# Side-chain swaps in a nanobody against a Thermus alpha/beta hydrolase

Target, an alpha/beta hydrolase from Thermus: MRRAGYLHLYGLNLVFDRVGKGPPVLLVAEEASRWPEALPEGYAFYLLDLPGYGRTEGPRMAPEELAHFVAGFAVMMNLGAPWVLLRGLGLALGPHLEALGLRALPAEGVEVAEVLSSKLSYGNIDLGGNL

Starting binder, a nanobody (VHH): QGQLVESGGGLVQPGGSLRLSCADAGDIGILDTLAWYRQAPGKERELVARILGDVLIVYADFVKGRFTISRDNAKSTLYLQMNSLKPEDTAMYYCARLELDVYLFRPKTYWGQGTRVTVSA

Predicted starting complex, target first:
């Protein structure tokens, strides 16, 4: 179901899980196990273990530094500017991710499917409206 | 050399265009953040645009689609295409490179010397 991978990034081996097909979405908490096993269809999810958590060995880092690892992951994996959903520790990264040109949304206590459906306006169907 | 050198500034009339360049004799990595800043007389230096990789781009609100940041990593060169220039765009424009060395906790922003842009009738 999920497939583990790793990416050498900024001198560390960042570990992640990947599942699904479609537009990329990053799921960022301390580690991939913080997210539910069942995720909505229609997206390619990337579930990161942040440096110092889960399977990614590394030093403890500030939220700004962690946000650079997330942005660097998107660049190196050629994902464009994917939506980033945040839980736990990942919530502190939000403003830093926005400053790096990524779109980030809190997803603590809310289903992943609900966040994506409300925010994406079903992808490219948003004709001049807001959220 | 690893020193940033800006060029392409000058005097232009309102509505005109300029293309700024910033060359770095050293290698620019795709994971280095590059930016343009500006400073008008008597004002604080402010961000104009930032780029990481070739797709993660942020513009200041005052840009309003008039400027385009881009990079050519093979030439270690950063660009700013400036269109529809206004008198309020008059400033010294600086190139900046942020190297991400989070382990040393030292400032890693490198600045160029700047290139002057003057927009006047």
């Amino acid at each position: 179901m999920r497939r583990a991978g790793y990416l050498h990034l900024y001198g560390l081996n960042l570990v992640f899980d990947r599942v699904g097909k479609g537009p990329p979405v990053l799921l960022v908490a301390e580690e991939a196990s913080r997210w539910p096993e069942a995720l909505p269809e229609g997206y390619a999810f990337y579930l990161l273990d942040l440096p110092g958590y889960g399977r990614t060995e590394g030093p403890r880092m500030a939220p700004e530094e962690l946000a650079h690892f997330v942005a660097g992951f998107a660049v190196m994996m050629n994902l464009g500017a994917p939506w980033v959903l945040l839980r736990g520790l990942g919530l502190a990264l939000g403003p830093h991710l926005e400053a790096l040109g990524l779109r980030a949304l809190p997803a603590e206590g809310v289903e992943v499917a609900e966040v994506l459906s409300s925010k994406l306006s079903y992808g490219n169907i948003d004709l001049g409206g807001n959220l | 050399q690893g020193q940033l050198v800006e060029s392409g500034g000058g005097l232009v009339q309102p509505g005109g265009s300029l293309r700024l360049s910033c060359a770095d004799a050293g290698d620019i990595g795709i994971l280095d953040t590059l930016a343009w800043y500006r400073q008008a007389p008597g004002k604080e230096r402010e961000l104009v645009a930032r780029i990481l990789g070739d797709v993660l781009i942020v513009y200041a609100d005052f840009v309003k689609g008039r400027f385009t940041i881009s990079r050519d990593n093979a030439k270690s060169t950063l660009y700013l295409q400036m269109n529809s220039l206004k008198p309020e765009d008059t400033a010294m424009y600086y190139c900046a490179r942020l190297e991400l060395d989070v382990y040393l906790f030292r400032p890693k922003t490198y600045w160029g010397q700047g290139t002057r842009v003057t927009v006047s009738a």

Residues are numbered sequentially along each chain, not by an antibody scheme. All structures and outcomes below were computed with a structural model and, although plausible, have not been checked by measurement.

The site centered on a helical face of the target bearing His68, Ala71, Gly72, Val75 and Met76. In the binder's CDR1, Ile30 rested on target Val75, while Leu31 lay against target Leu9, Tyr10, Gly72, Val75 and Met76 and hydrogen-bonded to Tyr10 through its backbone. In CDR2, Leu52 met target Ala71, Val55 met Gly80, Leu56 covered Ala71, Val75, Ala81 and Leu102, and Arg50 hydrogen-bonded to the backbone of target Ala99. In CDR3, binder Leu100 sat against target Tyr10 and His68.

Each candidate was made from, and compared with, the best design so far, called the reference.

Candidate 1. Leu52Phe/Tyr103Arg was computed to be about neutral, and the starting design remained the reference. Where the CDR2 leucine had met only target Ala71, phenylalanine also reached His68, Gly72, Val75 and Leu100 of the target. CDR3 position 103 made no lasting contact with either side chain. The wider footprint thus brought the pair no net gain.

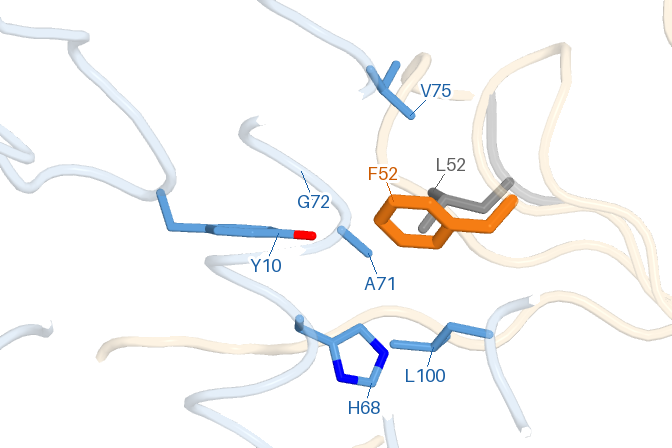
Leu52Phe, with the old side chain in gray, the new one in orange, and target residues including His68, Ala71 and Val75 in blue. In every panel, a dashed line is a polar contact in that particular model; a bond that most other predictions lack is treated as absent in the text.

Candidate 2. Leu31Trp was predicted to bind far more weakly and was dropped. Leucine had bridged target Leu9 and Tyr10 and the helix around Gly72, whereas the tryptophan variant could not be placed reliably. A helical glycine leaves a shallow hollow, which probably accommodated leucine but not a bulky indole.

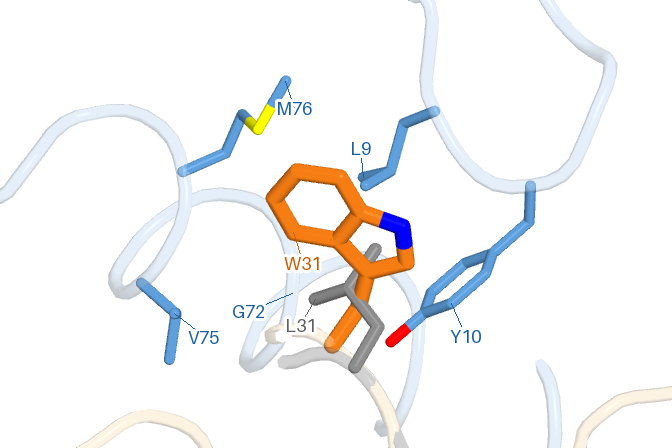
Leu31Trp with target Leu9, Tyr10, Gly72, Val75 and Met76.

Candidate 3. Leu31Trp/Leu100Val came out far behind in the prediction. Binder Leu100 had leaned on target Tyr10 and His68, but shortening it did not rescue the tryptophan, and no dependable binding mode emerged. Because Leu31Trp was damaging alone, the valine's own effect could not be judged.

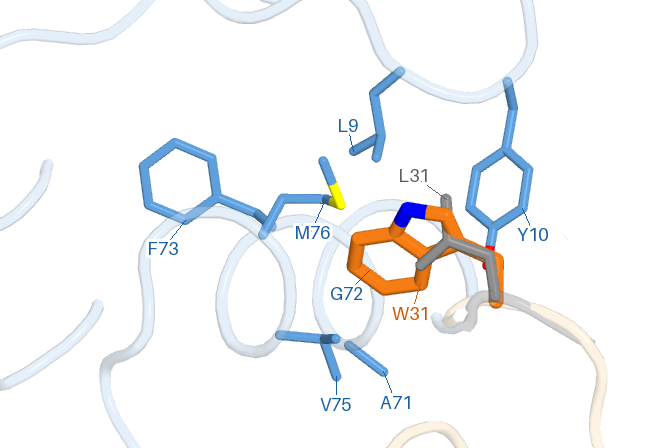
Leu31Trp overlaid on the reference pose, with target Tyr10, Gly72, Val75 and Met76.

Candidate 4. Phe105Gly was computed to be favorable and became the reference. This CDR3 position only grazed target Glu65 before and after the swap. The gains lay elsewhere, as binder Pro107 settled against target Glu65 and binder Val58 against target Leu100. Exchanging a largely idle ring for flexible glycine may have let the loop, and the binder with it, seat better.

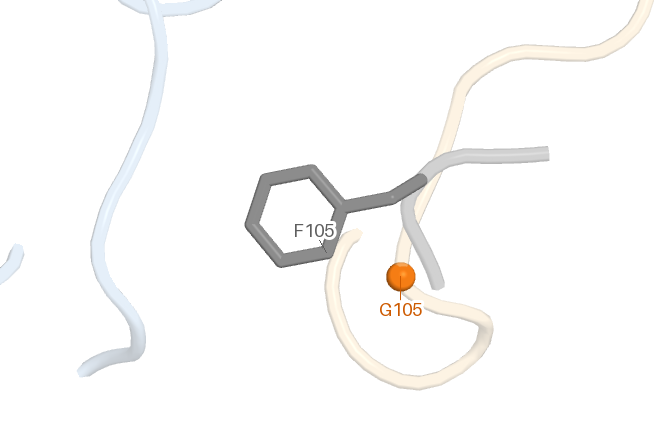
Phe105Gly, with the previous binder overlaid on the new pose and no target residue near enough to be drawn.

Candidate 5. For Leu52Tyr/Arg106Asn, the prediction was strongly unfavorable. Leu52 had touched target Ala71 and CDR3 Arg106 had brushed target Glu65, but the variant had no credible placement. Since phenylalanine had been tolerated at position 52, burying the tyrosine hydroxyl on a nonpolar surface was one possible cause. The loss of a positive charge near the glutamate was another.

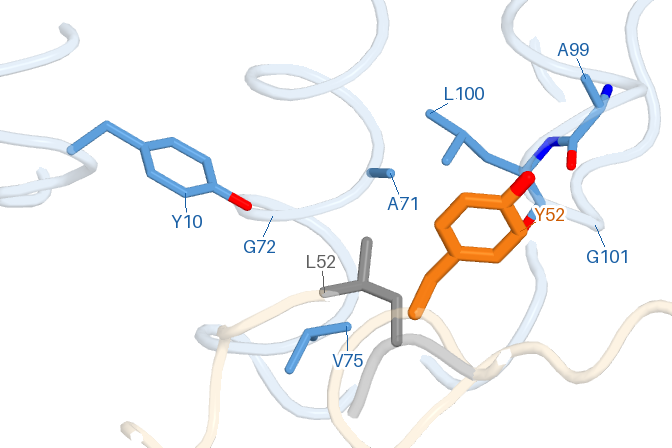
Leu52Tyr superimposed on the reference pose, with target Ala71, Gly72, Val75 and Leu100.

Candidate 6. Ile30Tyr came out about level in the prediction and was not retained. The ring lay on target Val75, as isoleucine had. However, binder Leu31 lost touch with target Leu9 and Gly72, and binder Val55 with target Gly80. This CDR1 position appeared to accept a larger side chain without profiting from it.

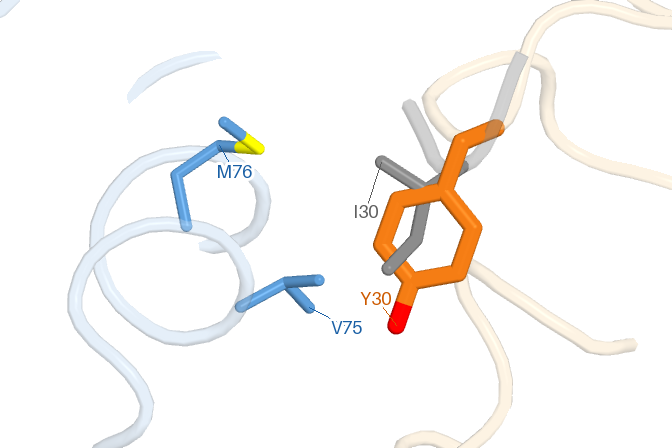
Ile30Tyr beside target Val75 and Met76.

Candidate 7. Tyr103Ala was predicted to bind more tightly and was carried forward. The CDR3 tyrosine had only skimmed target Gly11 and Leu12, and alanine made no persistent contact. Its neighbor, binder Val102, gained a backbone-to-backbone hydrogen bond with target Tyr10. Removing the ring plausibly allowed the two main chains to approach.

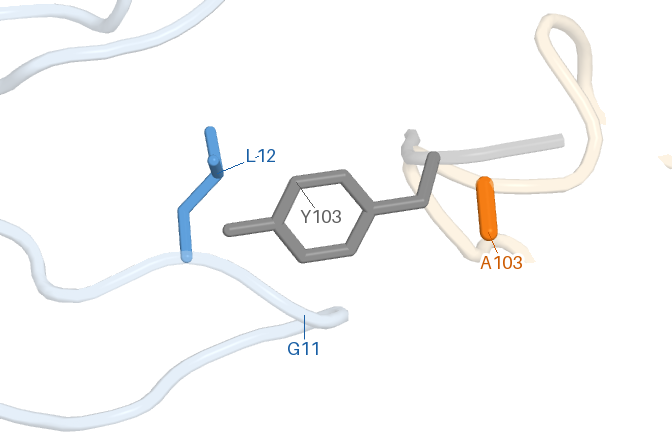
Tyr103Ala with target Gly11 and Leu12.

Candidate 8. Gly29Ser/Pro107Leu fell far behind in the prediction. In the reference, CDR1 Gly29 had no stable contact and CDR3 Pro107 rested on target Glu65. The variant's position on the target was too uncertain to assign contacts. Both swaps replaced residues with unusual backbone preferences, so either might have altered a loop's shape.

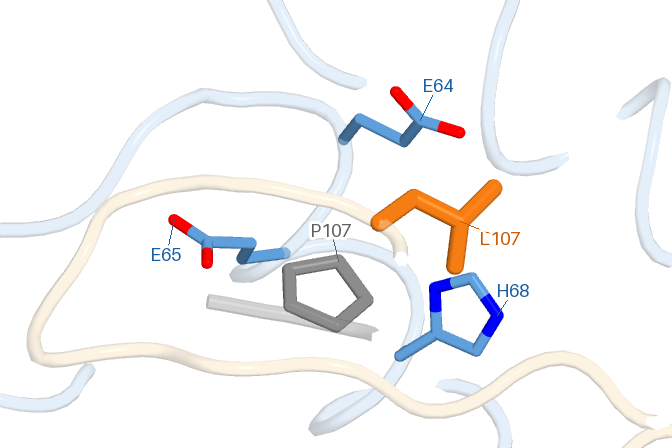
Pro107Leu overlaid on the reference pose, with target Glu64, Glu65 and His68.

Candidate 9. Ile30Ser/Gly105His was computed to be highly unfavorable. Serine gave up the contact with target Val75, and binder Leu31 slipped off target Gly72. His105 reached target Pro59 and Met61, which glycine had not, and binder Leu100 gained target Glu65. Binder Val102 now pressed on target Tyr10 but lost its backbone hydrogen bond. The new CDR3 contacts apparently could not offset these losses, although neither swap could be blamed alone.

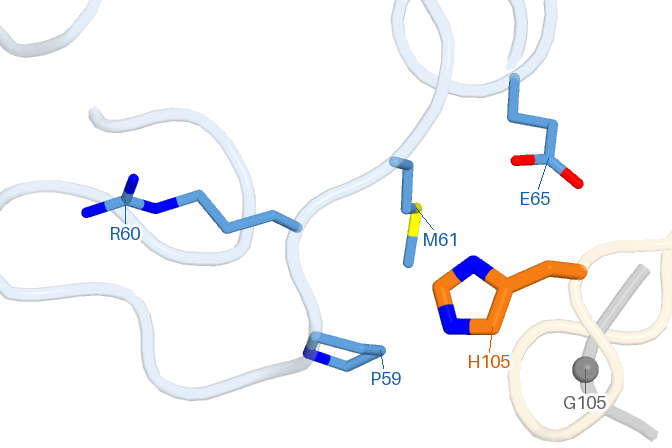
Gly105His with target Pro59, Arg60, Met61 and Glu65.

Candidate 10. Pro107Leu on its own was predicted to bind much more weakly. Proline had sat against target Glu65, and with leucine no trustworthy complex was obtained. This swap was therefore enough to account for candidate 8. In this sequence background, the loop may have depended on proline's rigidity or compactness.

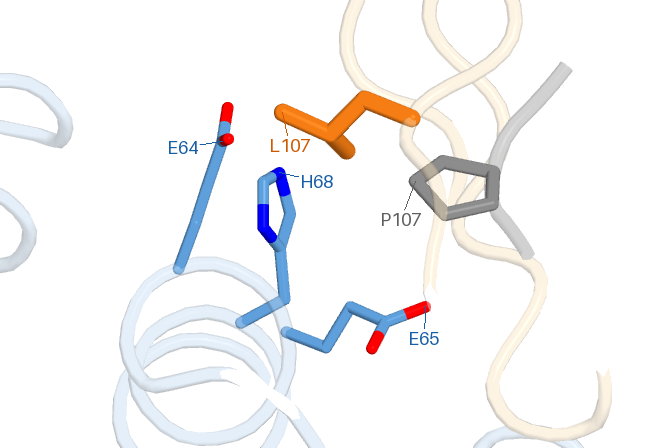
Pro107Leu placed on the reference pose, beside target Glu64, Glu65 and His68.

Candidate 11. With Leu52Ile/Gly105Arg, the binder came out far behind in the prediction. Leu52 had contacted target Ala71 while Gly105 had no steady partner, and the variant found no well-defined orientation. Branching nearer the backbone may have fitted poorly at position 52. Alternatively, a long side chain at 105 may have undone the benefit of glycine.

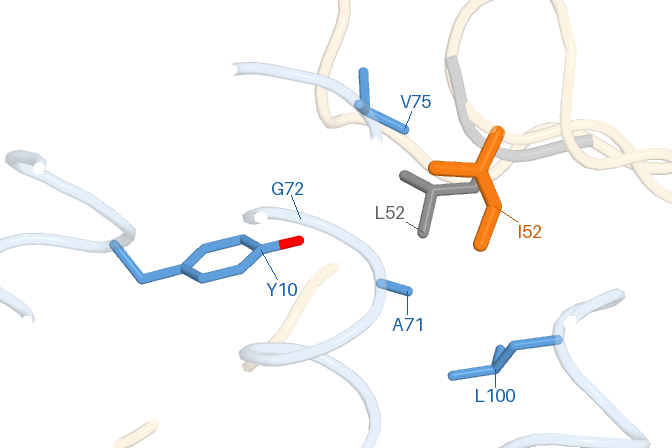
Leu52Ile with target Ala71, Gly72, Val75 and Leu100.

Candidate 12. Leu98Ile/Pro107Leu came out ahead in the prediction, and both CDR3 swaps entered the reference. Leu98 had lain against target His68, which isoleucine only grazed. Leu107 spread across target Glu64, Glu65 and His68 and made a backbone hydrogen bond to Glu65, proline's sole partner. Binder Leu100 also gained target Glu65, while binder Val102 traded its hydrogen bond with target Tyr10 for packing. Because Pro107Leu alone had been strongly unfavorable, Ile98 probably made room for the leucine near His68. Leu98Ile was not examined separately.

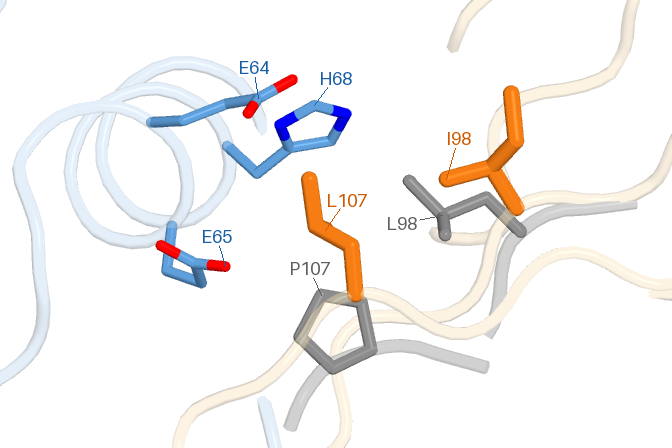
Leu98Ile/Pro107Leu with target Glu64, Glu65 and His68.

Candidate 13. Arg106Lys left the prediction essentially unchanged, so arginine stayed. Both side chains made only glancing contact with target Glu65. The swap preserved the positive charge, and the shape of the charged group seemed to matter little at this peripheral position.

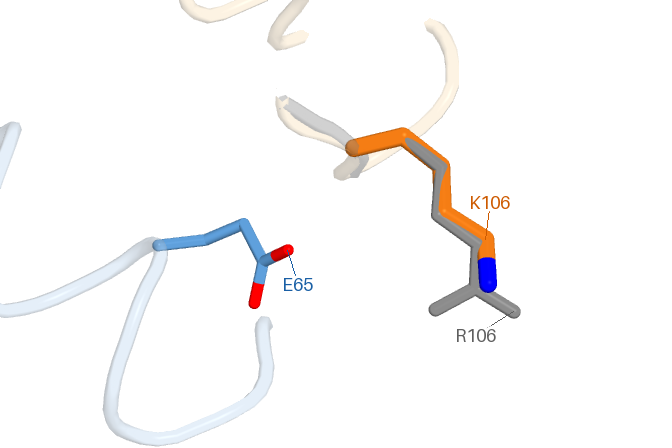
Arg106Lys beside target Glu65.

Candidate 14. Much weaker binding was predicted for Leu31Val/Leu52Trp. The two leucines had covered adjacent parts of the target helix, around Gly72 and Ala71 respectively, and the variant could not be positioned with any certainty. Valine may have been too short to span Leu31's patch, or tryptophan too large at position 52. The pairing did not distinguish these causes.

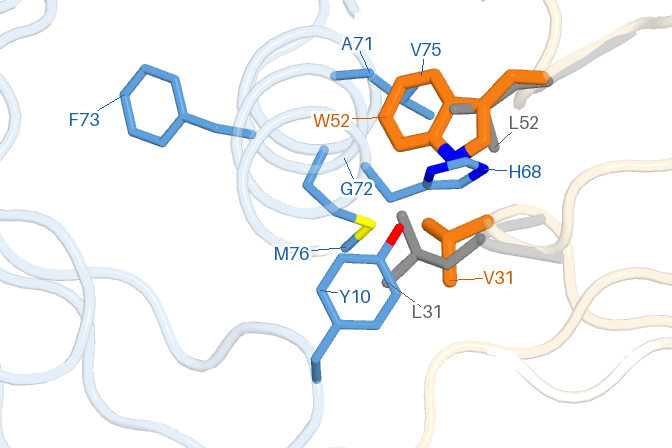
Leu31Val/Leu52Trp overlaid on the reference pose, with target Tyr10, His68, Ala71, Gly72 and Val75.

Candidate 15. Gly29Ser/Val102Gly was computed to be favorable and became the reference. Position 29 still had no lasting contact. In CDR3, valine had lain against target Tyr10, Leu12, Pro59 and Met61, and glycine exchanged this packing for the main-chain hydrogen bond with Tyr10. Target His68 also gained a hydrogen bond with binder Thr33 and a contact with binder Leu52. A closer approach permitted by glycine was a plausible explanation, but a contribution from serine could not be excluded.

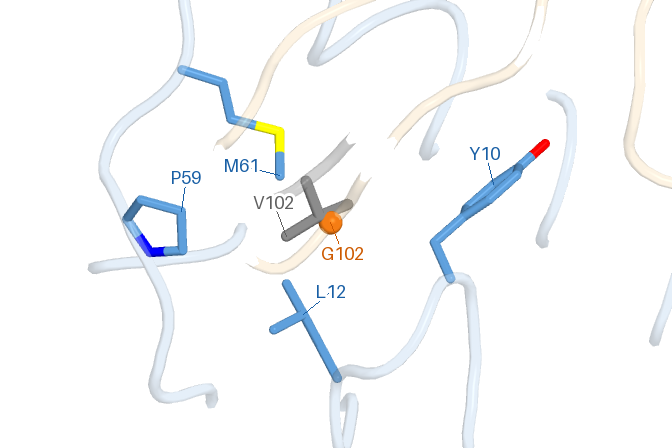
Val102Gly with target Tyr10, Leu12, Pro59 and Met61.

Candidate 16. Leu56Val was predicted to bind far more weakly and was not kept. The CDR2 leucine had reached target Ala81 and Leu102, whereas valine met Gly101 and Leu102. Binder Leu52 also lost target His68. Leucine's extra length probably let it span both target loops and helped keep CDR2 seated.

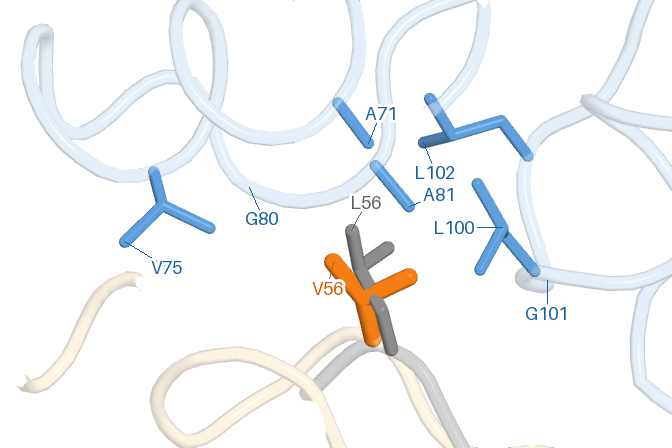
Leu56Val with target residues including Ala81, Gly101 and Leu102.

The best design overall was candidate 15, which came out far ahead of the start in the prediction. It carried Gly29Ser/Leu98Ile/Val102Gly/Tyr103Ala/Phe105Gly/Pro107Leu.

Final sequence: QGQLVESGGGLVQPGGSLRLSCADAGDISILDTLAWYRQAPGKERELVARILGDVLIVYADFVKGRFTISRDNAKSTLYLQMNSLKPEDTAMYYCARIELDGALGRLKTYWGQGTRVTVSA

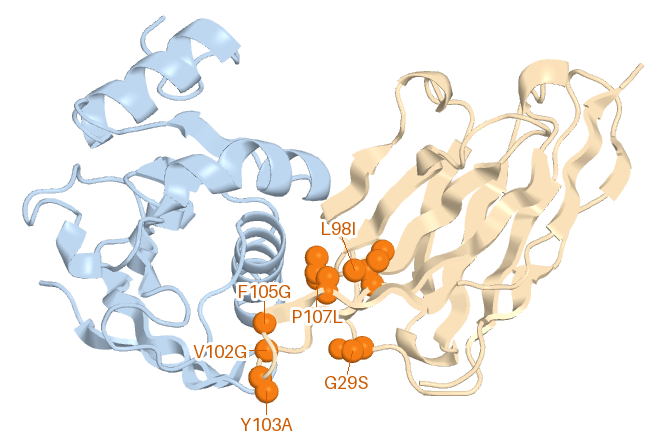
The whole final complex, with the target in pale blue, the binder in pale orange, and side chains that differ from the start as orange spheres.

Against this target, the predictions favored medium-sized aliphatic side chains along the helical face and its flanking loops. Binder Leu31 joined target Tyr10 to the patch around Gly72, with Ile30 beside it on target Val75, and binder Leu56 spanned target Ala81 and Leu102. Binder Leu52, Leu100 and Leu107 gathered around target His68, while binder Val55 and Val58 covered target Gly80 and Leu100. Hydrogen bonds linked binder Thr33 to target His68, binder Arg50 to the backbone of target Ala99, and the backbones of binder Gly102 and target Tyr10.

In the middle of CDR3, the predictions favored small residues: alanine at 103, glycine at 105 and, in a paired swap, glycine at 102. They disfavored tryptophan at 31, valine at 56, and leucine at 107 unless Ile98 accompanied it. Serine at 30, valine at 31, tyrosine, isoleucine or tryptophan at 52, and histidine or arginine at 105 appeared only in unfavorable pairs, so the case against each was less certain. Overall, the predictions favored keeping the leucines on the target's nonpolar surface and trimming the middle of CDR3 over adding aromatic bulk.